# Shaping a nanobody against a DUF5655 domain

The surface this nanobody covers is a face of β-strands bordered by loops, with acidic side chains lying among hydrophobic ones. It belongs to a DUF5655 domain-containing protein from Roseivirga spongicola.

Target sequence: MKSKDFEYIYNRVFHSAKRALNKLSMTIEEVDEKRGTIIASTKTSFFGWGEDVSLIFKDLGNKTSVVVQSSSPSQIITWGKNEVNEDQVLEGIYRDLKGL

Starting nanobody: QVQLQESGGGLVQAGSSLRLACAATGSLSLIIYMGWYRQAPGKQRGMVAIIRSSGTTDYADSVKGRFTISRDNAKNTVYLQMNSLKPEDTATYYCHAKQLRIVLGEFNLPDYWGQGTQVTVSS

The two are predicted to dock like this:
């Protein structure tokens, strides 16, 4: 898993995350803004299962903490893909918040 | 906690069909996916099929086109329709659920397993 604090209020970061997941072509499986969670998945490829990507948000007032956890439905580690997914989501949120 | 109960296994001839069911009870919020694994004697437990909350599915290559996973949300039950069964499909089939659980600002990703149901396919 990976985490980052963003210097923005909760609603900004939460909606930025939804846009970032869509730009990454991830499927949003479940959204619970009150609890502060998003469950998403990556698309299945010919060579592998889709990964499950969980986002957990914490409202810290003037900033927002986001934890991203990517895991495979298989118990076999997909070499590096979970780390790539986590990095891409956090980078996607950062770029969205900056208007890039 | 999530409890899983499988049913529908049995002994069938090659080419036959079976339908497995897995009923889920307990704390069912934030289930990431439910699905089926199987294990034959002397082999590792392998994934067969999963279904996610949006209804997206994934299948092992060995069962694509023959097996279909589905869900009845009203009953919290997941089904595996197994068509064109082969002797190679002989295994104990386990229901599985993956959950995101959040308690007091901490989280984990527990796995839940059923007791398993035997499927035996004779030639």
């Amino acid at each position: 898993m990976k985490s980052k604090d963003f210097e923005y209020i909760y609603n900004r970061v939460f909606h930025s995350a939804k846009r970032a997941l869509n730009k990454l072509s991830m499927t949003i499986e479940e959204v619970d803004e009150k609890r502060g969670t998003i469950i998403a998945s990556t698309k299945t490829s010919f060579f592998g299962w889709g990964e499950d990507v969980s986002l957990i948000f914490k409202d810290l007032g003037n900033k927002t903490s986001v934890v991203v956890q990517s895991s495979s439905p298989s118990q076999i580690i997909t070499w590096g893909k979970n780390e790539v997914n986590e990095d891409q989501v956090l980078e996607g949120i950062y770029r969205d918040l900056k208007g890039l | 906690q999530v409890q899983l109960q499988e049913s529908g296994g049995g002994l069938v001839q090659a080419g036959s069909s079976l339908r497995l069911a897995c009923a889920a009870t307990g704390s069912l919020s934030l289930i990431i996916y439910m699905g089926w694994y199987r294990q034959a004697p002397g082999k590792q437990r392998g994934m067969v099929a999963i279904i996610r909350s949006s209804g997206t599915t994934d299948y092992a290559d060995s069962v694509k086109g023959r097996f279909t996973i589905s869900r009845d949300n009203a009953k919290n039950t997941v089904y595996l329709q197994m068509n064109s069964l082969k002797p190679e499909d002989t295994a104990t089939y386990y229901c599985h659920a993956k959950q995101l659980r959040i308690v007091l600002g901490e989280f984990n990703l527990p796995d839940y397993w059923g007791q398993g149901t035997q499927v035996t396919v004779s030639s």

Every effect described here rests on how a structure-predicting model scores the interface, so poses and outcomes alike are computed, not measured. Residues are numbered sequentially along each chain, without an antibody numbering scheme. Each variant is compared with the parent sequence, the best design up to that point.

## S53P

The binder's S53, in CDR2, only grazes the target's E29 and E30. What does proline do here? The variant scores above the starting design and becomes the parent sequence. P53 packs against target E29, and its ring may also steady the loop.

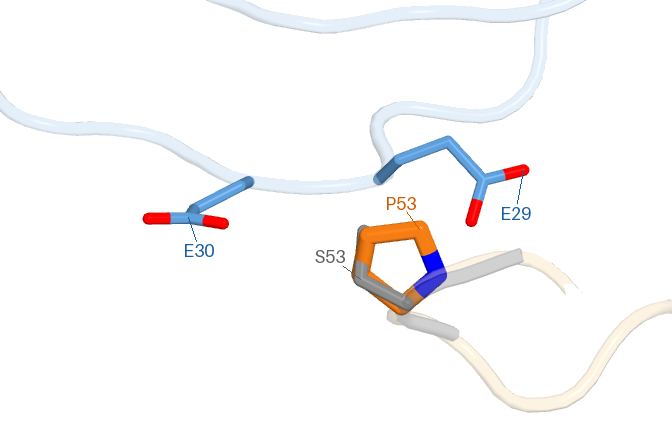
S53P beside target E29 and E30, with the old side chain in gray, the new one in orange and target residues in blue. Throughout, dashed lines are the polar contacts of just the one model drawn; the text counts only contacts that most of the models share.

## R52P

Next door, the binder's R52 packs against target E29 and S41, hydrogen-bonds to the backbone of target G50 and forms a salt bridge with target D52. How does proline fare in its place? It scores far below the parent sequence, and no reliable pose emerges. Proline offers neither the charge nor the hydrogen-bond donors, so it probably removes a central anchor.

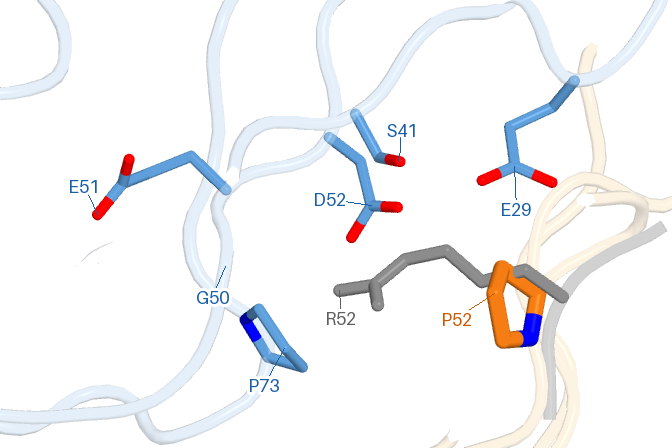
R52P, laid onto the earlier design's pose, with target E29, S41, G50, E51, D52 and P73.

## S54A

The binder's S54, in CDR2, packs against target E29 and hydrogen-bonds to it through both backbone and side chain. What happens without the hydroxyl? The variant scores above the parent sequence, so the replacement is carried forward. A54 keeps the backbone bond and the packing, while binder L30 loses touch with target I39. The hydroxyl's bond may not have repaid the cost of shedding water.

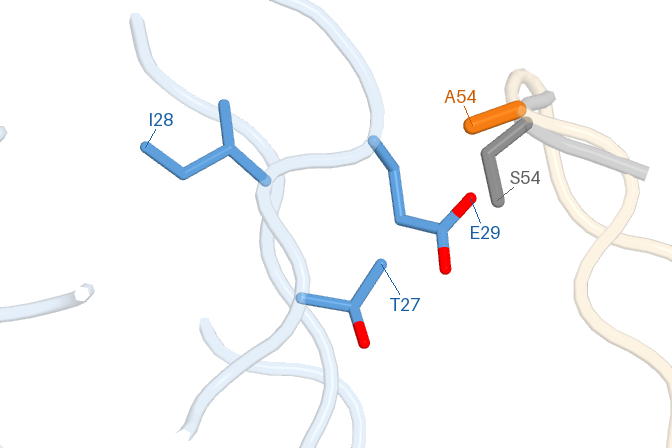
S54A with target T27, I28 and E29.

## I31K

In CDR1, the binder's I31 makes only glancing contact with target I39. What does lysine bring? A score far below the parent sequence, and no trustworthy pose. So small a contact does not explain so large a loss.

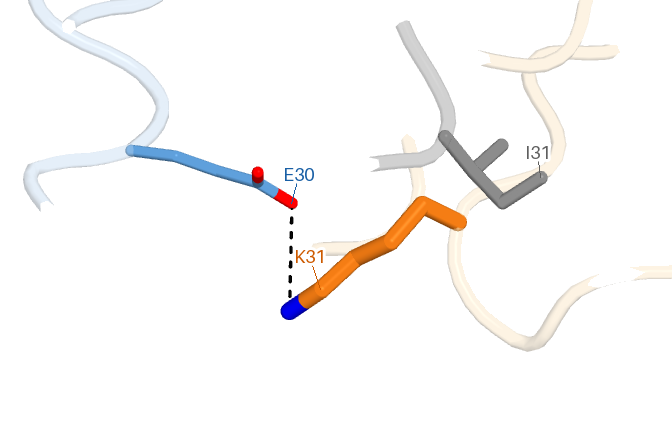
I31K near target E30.

## I31Q

How does uncharged glutamine do in place of the same I31, at the edge of target I39? It too scores far below the parent sequence, again without a dependable pose. Charge alone is therefore an unlikely cause. Both replacements are polar, which suggests that the hydrophobic isoleucine supports the shape of CDR1.

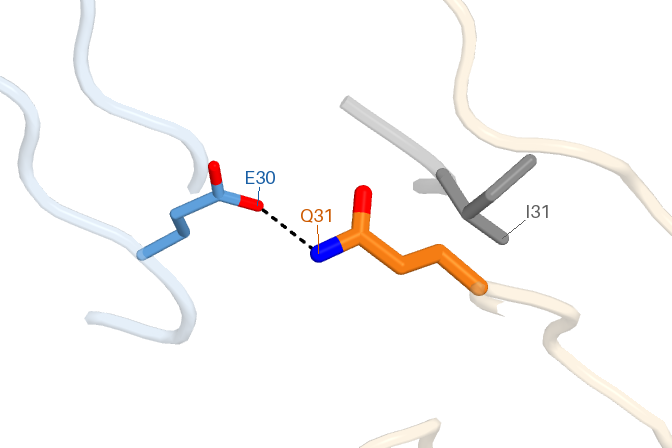
I31Q near target E30.

## P53R

The binder's P53 rests against target E29, in an acidic patch. What follows if it becomes arginine? The score falls below that of the parent sequence. R53 packs against target E29 and E30 and forms a salt bridge with the latter, while binder L30 leaves target T37. An exposed ion pair is probably worth less here than proline's rigidity.

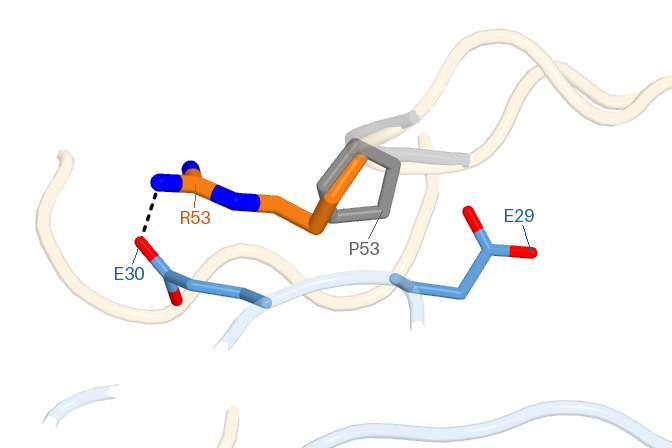
P53R with target E29 and E30.

## Y33N, P53T and A54S

The binder's Y33, in CDR1, packs against target D52 and P73, while its P53 and A54 lie against target E29. What do three small polar residues make of these sites? Together they score far below the parent sequence.

N33 hydrogen-bonds to target D52 but leaves P73, T53 has no lasting contact, and S54 still bonds to target E29. The pose shifts: binder I50 comes off target P73, binder Y37 trades its hydrogen bond there for packing, and binder Y37 and R45 reach target I76. Lost support around target P73 may contribute, but no single replacement can be blamed.

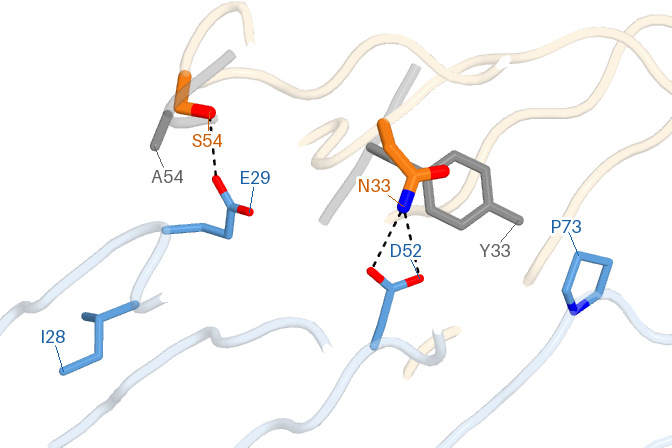
A54S and Y33N with target I28, E29, D52 and P73.

## T56K

The binder's T56, in CDR2, hydrogen-bonds to target E29. How does a long, positive side chain compare? The lysine variant scores below the parent sequence. K56 bonds to target S41 and the backbone of T42 instead of E29. Despite some new packing elsewhere, binder Y37 and I50 lose their hold on target P73, and binder D58 loses its bond to target G50. The longer side chain seems to unsettle neighboring contacts.

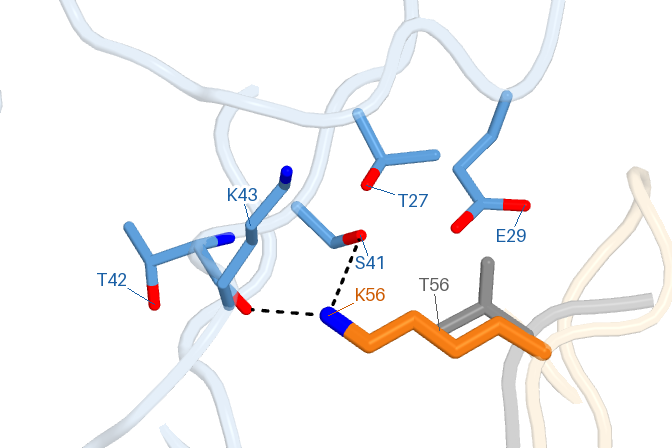
T56K with target T27, E29, S41, T42 and K43.

## G105P

In CDR3, the binder's G105 just brushes target K58. What comes of stiffening the loop with proline? The variant scores level with the parent sequence, which is retained. P105 makes no persistent contact, consistent with a position on the fringe of the site.

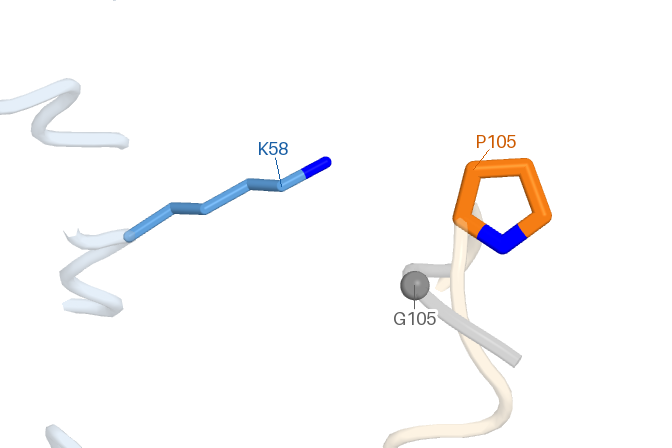
G105P near target K58.

## L109I

The binder's L109, also in CDR3, packs against target Q69. Does moving the side chain's branch point matter? The score is about the same, and leucine stays. I109 still meets target Q69. Binder L100 gains target T37 and G105 bonds to target K58, while binder I102 loses target I56, changes that may cancel out.

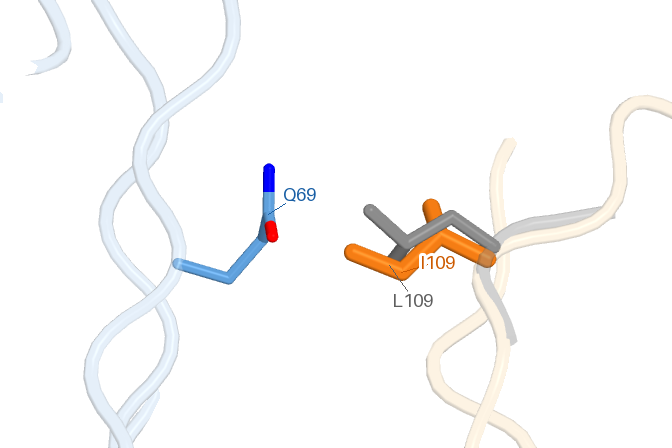
L109I with target Q69.

## L30G, F107Y and L109F

The binder's L30, in CDR1, packs against target R35 and T37. In CDR3, F107 covers target M1, I56, V67 and Q69, and L109 also touches Q69. What results from trimming the first and enlarging the other two? This variant scores above the parent sequence, and all three replacements are carried forward.

G30 hardly meets the target. Y107 keeps target M1, I56 and V67, while F109 spreads over target M1, S54 and Q69. Binder L100 gains a backbone bond to target R35 and packs against T37, and binder P53 reaches target E30, although I102 leaves target I56. Broader aromatic coverage of the strands is a plausible reason, but the credit belongs to the set.

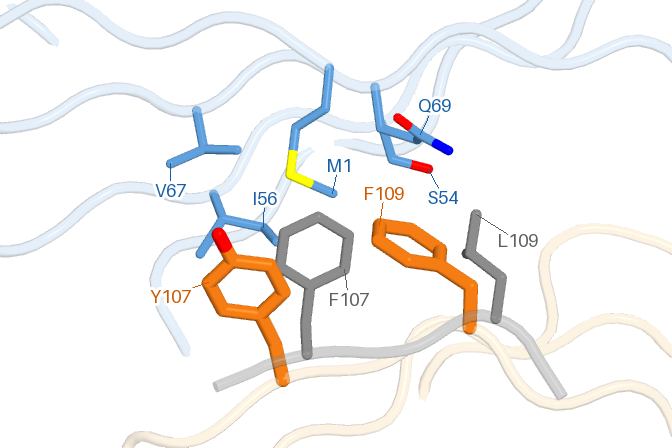
F107Y and L109F with target M1, S54, I56, V67 and Q69.

## Y59D

The binder's Y59, in CDR2, hydrogen-bonds through its backbone to target W49. What if aspartate takes its place? The score stays level with the parent sequence, so the replacement is not kept. D59 only skims target W49, suggesting that neither the ring nor that bond contributes much.

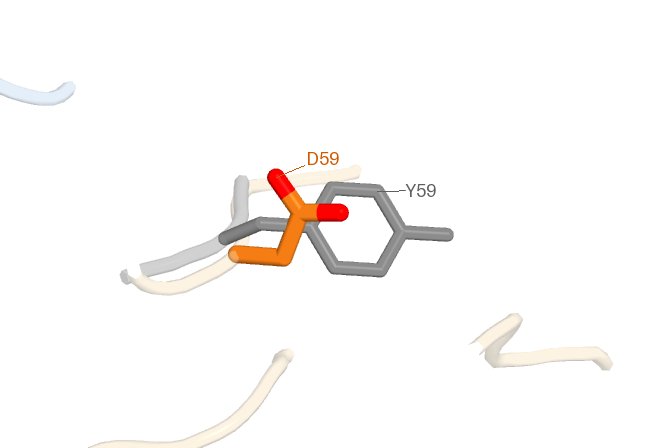
Y59D, with no target residue close enough to be drawn.

## Y59G

And what if Y59, with its backbone bond to target W49, loses its side chain altogether? Again the score is essentially unchanged, and tyrosine remains. G59 has little contact with target W49, which binder I50 now packs against. The position appears tolerant.

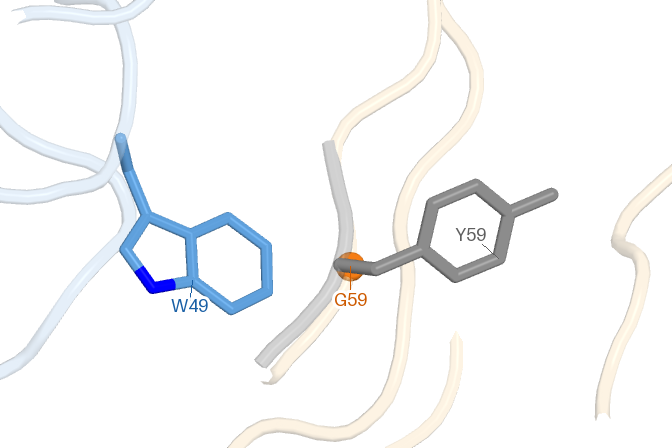
Y59G near target W49.

## I50V, P53L and D58E

In CDR2, the binder's I50 packs against target P73, and P53 against target E29 and E30. Its D58 lies against target W49 and bonds to the backbone of target G50. How does resizing all three turn out? The variant lands far below the parent sequence.

Each new residue keeps its predecessor's contacts, L53 adds target I39, and binder F109 adds target I56. Binder T56, however, loses its hydrogen bond to target E29. The contacts hardly explain a drop this large, though CDR2 may be less well ordered without its proline.

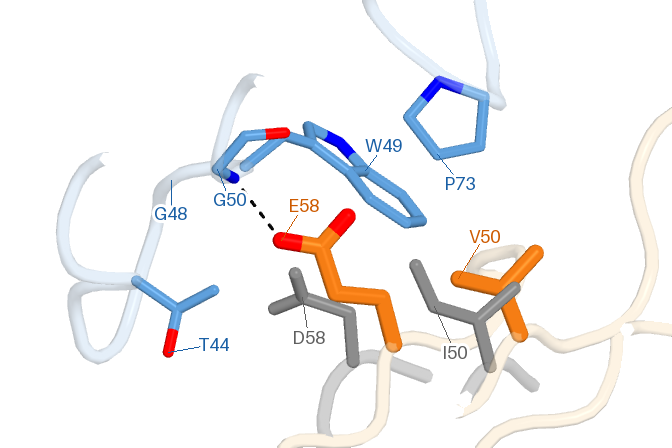
D58E and I50V with target T44, G48, W49, G50 and P73.

## D58E

What does lengthening the binder's D58 do by itself, where it meets target W49 and G50? This variant scores on a par with the parent sequence and is not adopted. E58 preserves both the packing and the hydrogen bond. The preceding loss therefore probably comes from I50V, P53L or the combination.

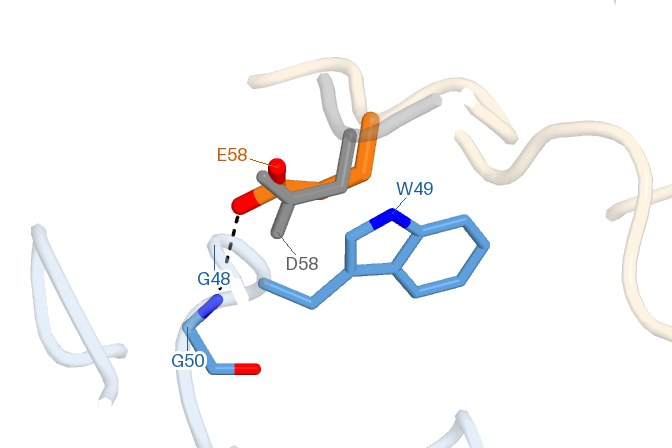
D58E with target G48, W49 and G50.

## I102V

The binder's I102, in CDR3, now only grazes target R35 and T37. Does the smaller valine make a difference? The score barely moves, and isoleucine stays. V102 forms a backbone hydrogen bond to target R35, which apparently adds little.

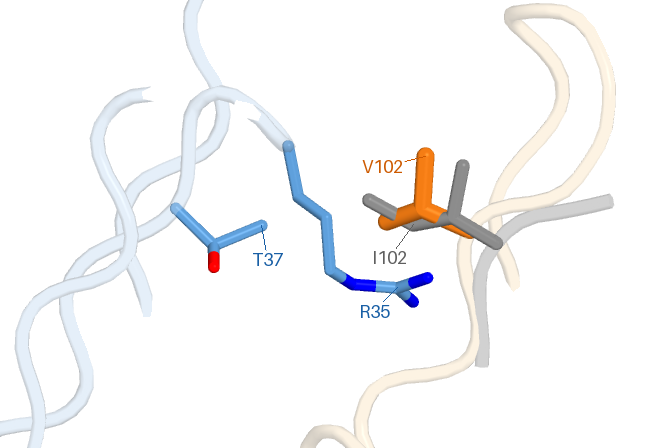
I102V with target R35 and T37.

## Y33R, D58S and Y107F

The binder's Y33 packs against target D52 and P73, D58 meets target W49 and G50, and Y107 covers target M1, I56 and V67. What happens when all three change? The variant scores about level with the parent sequence, which stands.

R33 keeps both packing contacts and adds a salt bridge to target D52. S58 still lies against target W49, bonding to its backbone and to target T44, and F107 covers the same residues as tyrosine. Binder A60 gains target W49, while P53 loses target E30. Preserved packing may explain the tie, although opposing effects could be hidden within it.

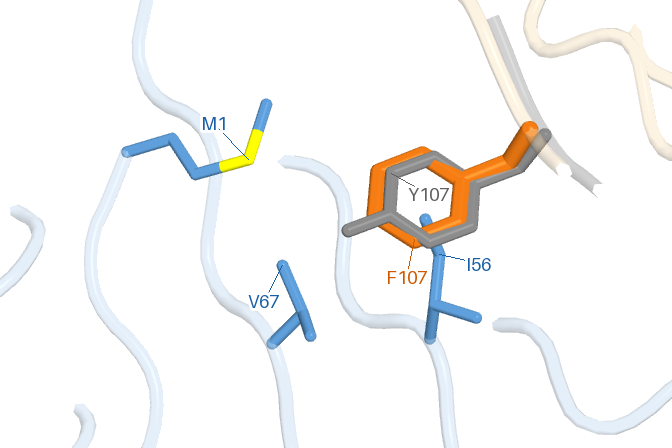
Y107F with target M1, I56 and V67.

## R101K

The binder's R101, in CDR3, has no lasting contact with the target. What does exchanging one positive residue for another do? The score matches that of the parent sequence closely, and arginine is kept. K101 makes no stable contact either, so there is probably little to gain or lose.

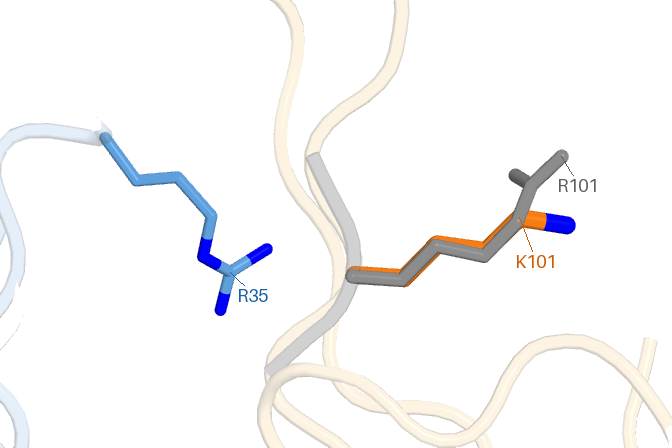
R101K near target R35.

## What this target wants from a binder

The best design carries L30G, S53P, S54A, F107Y and L109F. It scores far above the start, and its interface is predicted with confidence.

Final nanobody: QVQLQESGGGLVQAGSSLRLACAATGSLSGIIYMGWYRQAPGKQRGMVAIIRPAGTTDYADSVKGRFTISRDNAKNTVYLQMNSLKPEDTATYYCHAKQLRIVLGEYNFPDYWGQGTQVTVSS

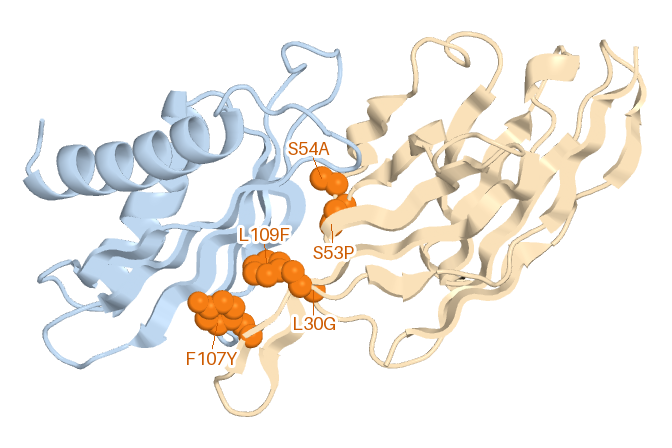
The whole final complex, with the target in pale blue, the binder in pale orange and side chains that differ from the start as orange spheres.

The predictions favor a CDR2 fitted closely around target E29. Binder R52 appears to anchor it through a salt bridge to target D52, supported by a rigid P53, a small A54 and a short hydrogen-bonding T56.

They also favor keeping target P73 enclosed by binder I50, Y37 and a large side chain at position 33. Target W49 is covered by binder M47 and position 58, where aspartate and glutamate serve equally. On the strands around target M1, I56, V67 and Q69, the favored design places aromatic rings at binder positions 107 and 109, with L100 alongside and glycine at 30, although these replacements succeed only as a tested set. Binder positions 59, 101, 102 and 105 tolerate the replacements tried.

The predictions argue against proline at binder position 52, polar residues in place of I31, and long positive side chains at 53 or 56. Even beside this target's acidic residues, an extra salt bridge or hydrogen bond is no assurance of stronger predicted binding.